User: The target is an MGMT family protein from Brevibacterium, and the binder is an antibody Fv. How does the starting design sit?

Target: MKQHAEPDDERHLAVRDAVRSVPAGAVATYGDIGKMVGIGPRQAGRLVGMNADRAPWWRVVYADGSPATCHSGTAPSLLQAEGVGFDGTRVDMRAHRFANRVEDGTDDRVESDAHRQGRSATSAR

Starting design: VH: QVQLVQSGAEVKKPGSSVKVSCKASGGTFSKRSIIWVRQAPGQGLEWMGRIIIPNDTINYAQKFQGRVTITADKSTTTAYMELSSLRSEDTAVYYCARGYAYFPSNGLDDWGQGTLVTVSS VL: DIQMTQSPSTLSASVGDRVTITCRASQSVSSWLAWYQQKPGKAPKLLIYKASSLQSGVPSRFSGSGSGTEFTLTISSLQPDDFATYYCQQLYDVPHTFGQGTKLEIK

Expert: All structures and binding effects here are computed; none of these antibodies has been made or tested. Numbering is sequential along each chain, and residues not marked heavy or light are the target's.

In CDR-H3, heavy Tyr102 rests on Met36 and Val37, and heavy Phe103 on Glu10 and Ala14. Light Trp32 and light Tyr92 cover the stretch around Asp8 and Leu13. Salt bridges join light Lys50 to Glu10 and light Asp93 to Arg20.

User: What does heavy Tyr102Phe do?

Expert: Predicted affinity increases, making this variant the incumbent. The pose shifts, and the ring keeps Met36 and Val37 while adding Ala18 and Gly105. This largely nonpolar patch probably suits a ring without a hydroxyl.

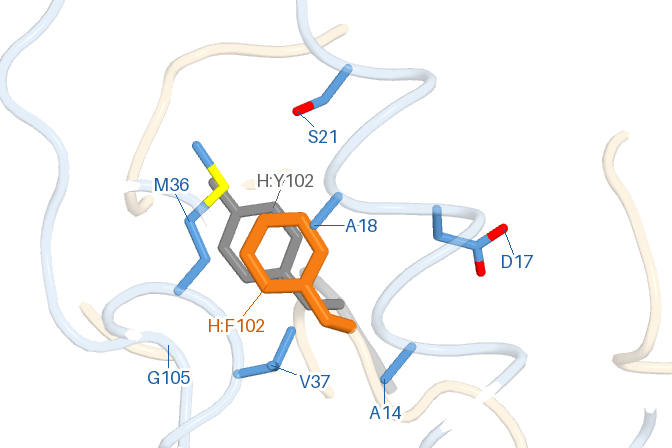
Heavy Tyr102Phe near Ala18, Met36 and Val37, with the old side chain gray, the new orange and target residues blue. Throughout, dashed lines are the polar contacts of just the one model drawn; only those that persist from model to model count as bonds in the text.

User: And light Asp93Val?

Expert: Computed binding goes down sharply, and the incumbent stays. No reliable pose emerges, but valine cannot form aspartate's salt bridge to Arg20, a plausible cause.

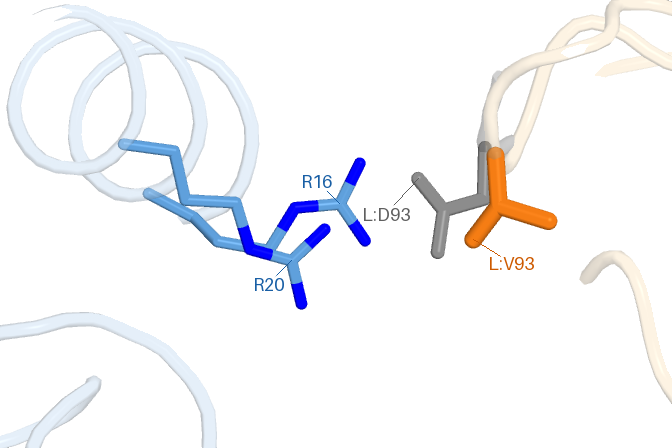
Light Asp93Val overlaid on the earlier pose, beside Arg16 and Arg20.

User: What about heavy Asn106Arg?

Expert: The modelled interface improves, and the mutation is kept. Asparagine lay against Arg109, hydrogen-bonding through its backbone; arginine instead forms a salt bridge with Glu10. That pairing apparently outweighs the light chain's lost contacts with Arg109.

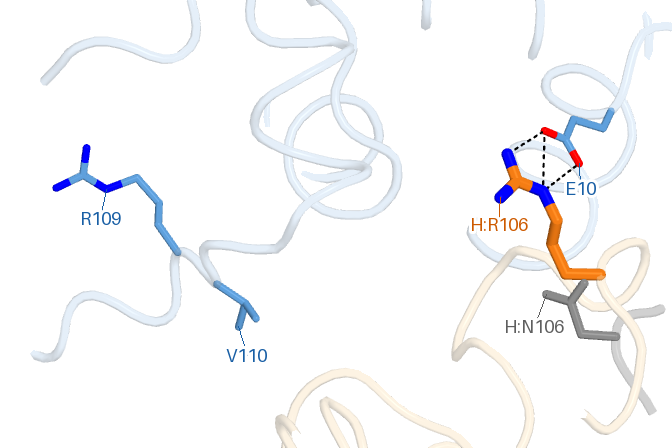
Heavy Asn106Arg with Glu10, Arg109 and Val110.

User: How do heavy Phe103Ile and light Ser30Asn fare together?

Expert: The predicted effect is strongly negative, so neither is kept. The ring covered Glu10, Ala14 and Val37, and the serine hydrogen-bonded to Asp8. The variant cannot be placed with confidence, and either mutation could be responsible.

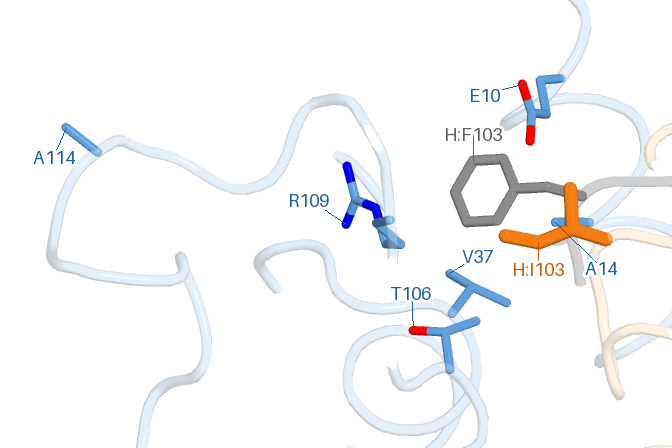
Heavy Phe103Ile near Glu10, Ala14 and Val37.

User: What happens with heavy Phe102Ser?

Expert: Predicted affinity decreases steeply, and the incumbent stands. The pose is uncertain, but a small polar serine presumably cannot replace the ring over Ala18, Met36 and Val37.

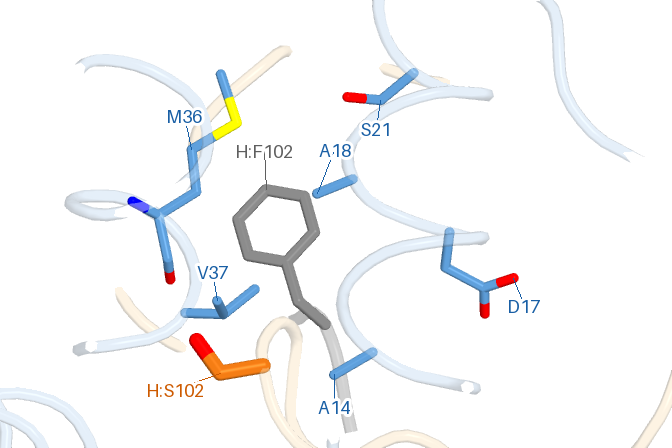
Heavy Phe102Ser overlaid on the earlier pose, near Ala18, Met36 and Val37.

User: And heavy Phe103Tyr with light Ser30Leu?

Expert: Computed binding goes up, and both join the incumbent. Tyrosine retains the old ring's contacts, adds Val110 and hydrogen-bonds to the backbone of Val37. Leucine trades serine's hydrogen bond to Asp8 for packing against Glu6 and Asp8. Either or both may account for the gain.

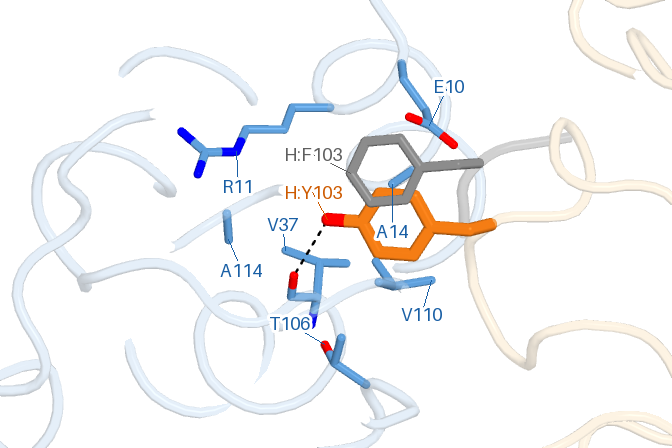
Heavy Phe103Tyr with Glu10, Ala14, Val37 and Val110.

User: What does heavy Arg106Leu do?

Expert: It is expected to reduce affinity, so arginine stays. Leucine touches Val110 and makes a backbone hydrogen bond to Arg109, but the salt bridges, by now to both Glu10 and Asp113, disappear. Nonpolar packing seems a poor substitute beside these acids.

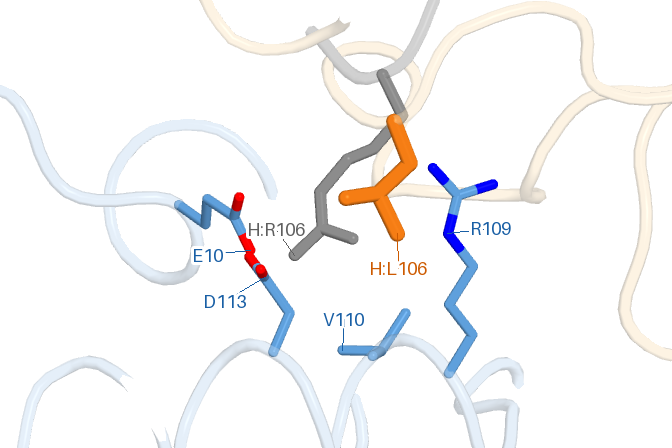
Heavy Arg106Leu among Glu10, Arg109, Val110 and Asp113.

User: And heavy Arg106Gly?

Expert: The modelled interface deteriorates badly, leaving the incumbent in place. Glycine makes no lasting contact, and the pose shifts. Besides losing both salt bridges, the loop may become too flexible.

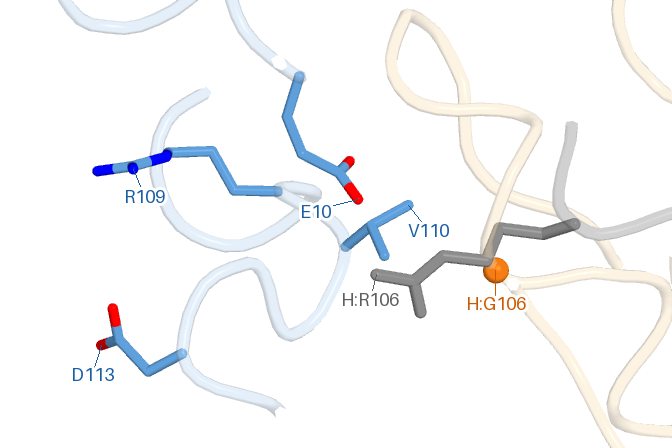
Heavy Arg106Gly among Glu10, Arg109, Val110 and Asp113.

User: What about heavy Pro54Tyr?

Expert: This mutation is expected to enhance affinity and is carried forward. Proline, in CDR-H2, only grazed Arg101. Tyrosine lies against Met36, Arg101, Glu103, Asp104 and Gly105, hydrogen-bonding to the backbone of Glu103 and, through its own backbone, to Arg101. It appears to fill previously unused surface.

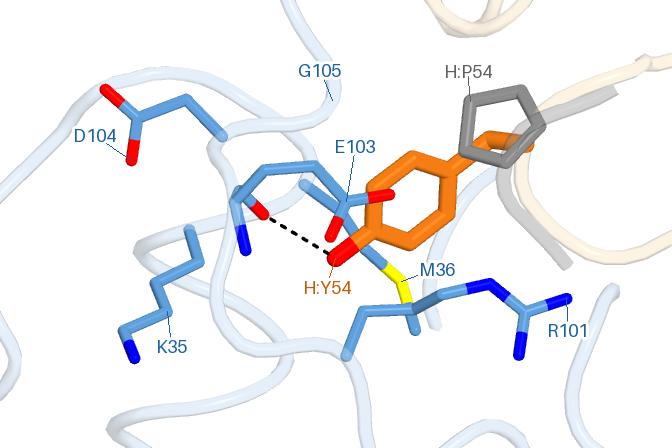
Heavy Pro54Tyr with Met36, Arg101, Glu103, Asp104 and Gly105.

User: How does heavy Phe102Asp fare?

Expert: Computed binding goes down a long way, so phenylalanine remains. There is no trustworthy pose to inspect, though putting a charge where the ring met Ala18 and Met36 is probably costly.

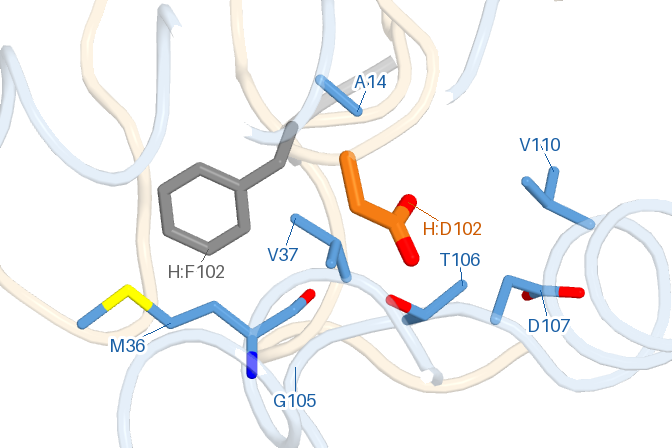
Heavy Phe102Asp overlaid on the earlier pose, near Ala14, Met36 and Val37.

User: And heavy Tyr100Gly?

Expert: The predicted effect is heavily negative, and the incumbent holds. Tyrosine packed against Asp107 and Val110 and hydrogen-bonded to Arg109; glycine hardly reaches the target. Heavy Lys31 loses contacts too. New salt bridges from heavy Arg32 to Asp107 and Asp108 apparently cannot compensate.

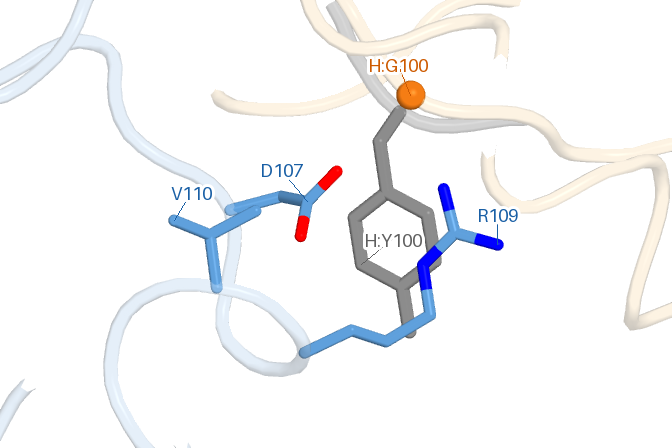
Heavy Tyr100Gly with Asp107, Arg109 and Val110.

User: What do heavy Tyr54Phe and light Tyr92Phe do together?

Expert: Predicted affinity decreases greatly, and both tyrosines stay. Heavy Phe54 loses both hydrogen bonds, along with Met36 and Asp104. Light Phe92 lets go of Glu6 and Leu13, keeping only its backbone bond to Arg16. The hydroxyls may help seat these rings, but their separate contributions are unknown.

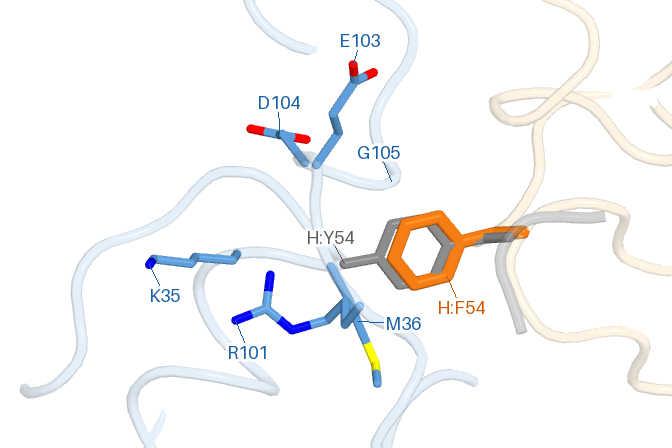
Heavy Tyr54Phe with Met36, Arg101, Glu103 and Asp104.

User: What about heavy Tyr103Arg?

Expert: The modelled interface deteriorates markedly, so the incumbent is unchanged. Arginine gains a salt bridge to Glu10 and still bonds to the backbone of Val37, but loses packing on Ala14, Val37, Thr106 and Val110. The ring's broad coverage seems worth more than another charge pair.

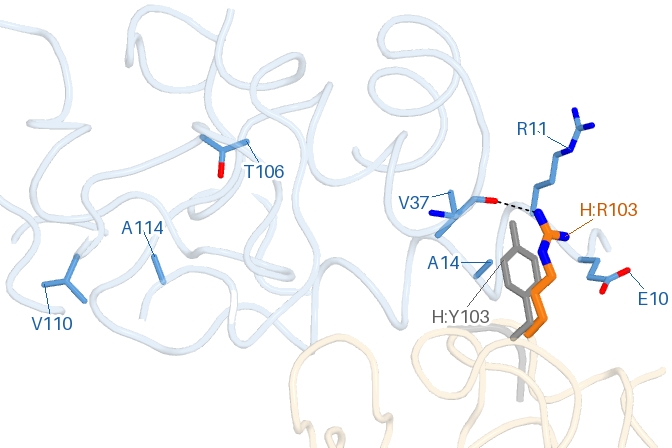
Heavy Tyr103Arg with Glu10, Ala14, Val37, Thr106 and Val110.

User: And light Asp93Glu?

Expert: Computed binding is essentially unchanged, and aspartate is retained. The longer glutamate bridges to Arg16 as well as Arg20; the contacts leave unexplained why this adds no clear benefit.

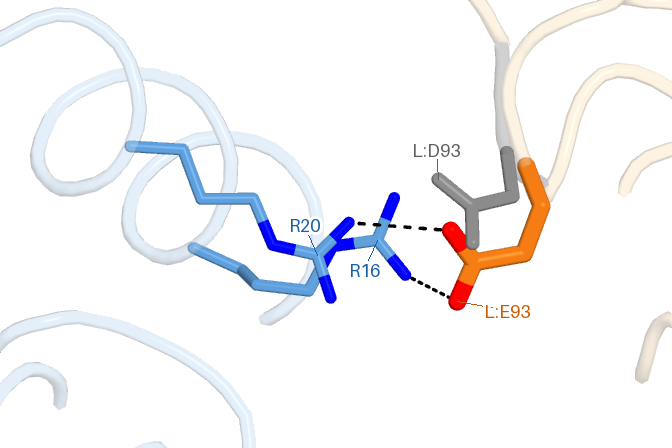
Light Asp93Glu beside Arg16 and Arg20.

User: What does heavy Tyr54Ser do?

Expert: Predicted affinity decreases, and the incumbent stays. Serine keeps none of tyrosine's contacts with Met36 or the loop around Glu103, suggesting that a hydroxyl needs the ring's reach and bulk here.

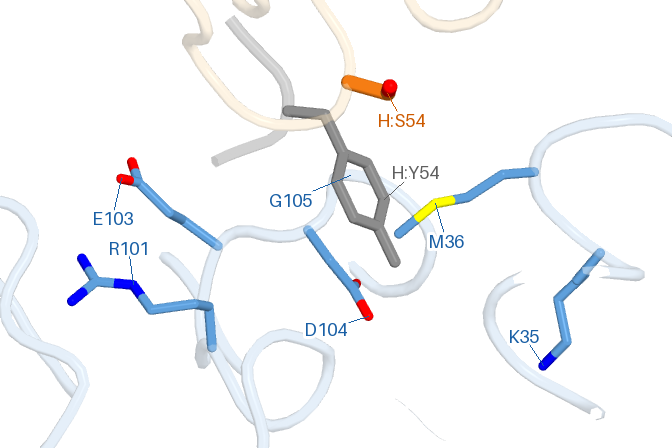
Heavy Tyr54Ser with Met36, Arg101, Glu103 and Gly105.

User: Which design comes out best overall?

Expert: The one carrying heavy Pro54Tyr, Tyr102Phe, Phe103Tyr and Asn106Arg, plus light Ser30Leu. Its predicted affinity is far above the start's, and its interface is modelled with confidence.

Final design: VH: QVQLVQSGAEVKKPGSSVKVSCKASGGTFSKRSIIWVRQAPGQGLEWMGRIIIYNDTINYAQKFQGRVTITADKSTTTAYMELSSLRSEDTAVYYCARGYAFYPSRGLDDWGQGTLVTVSS VL: DIQMTQSPSTLSASVGDRVTITCRASQSVLSWLAWYQQKPGKAPKLLIYKASSLQSGVPSRFSGSGSGTEFTLTISSLQPDDFATYYCQQLYDVPHTFGQGTKLEIK

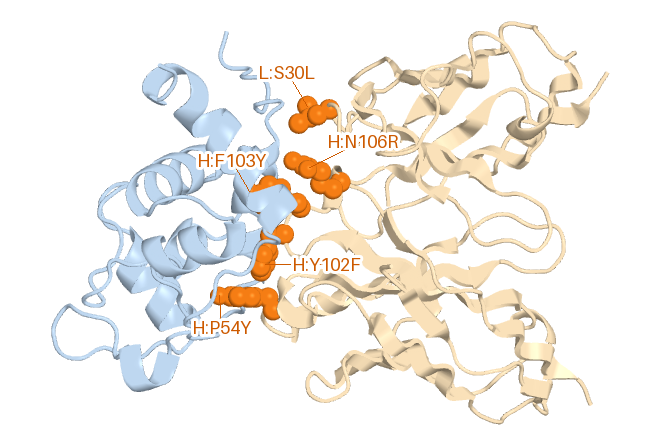
The final complex, with the target pale blue, the binder pale orange and side chains that differ from the start as orange spheres.

User: So what does this target want from a binder?

Expert: The predictions favor aromatic coverage flanked by matched charges. In the heavy chain, that means phenylalanine at 102 on Ala18 and Met36, tyrosine at 103 across Ala14 and Val37, and tyrosines at 54 and 100 that both pack and hydrogen-bond around the target's Arg101 to Val110 stretch. Heavy 106 does best as arginine, facing Glu10 and Asp113, and light 93 as either acid, facing Arg20. Leucine at light 30 and tyrosine at light 92 belong to the favored design, though neither was varied alone.

The predictions argue against shrinking the heavy-chain rings, placing a charge at heavy 102 or 103, and removing the charge from heavy 106 or light 93.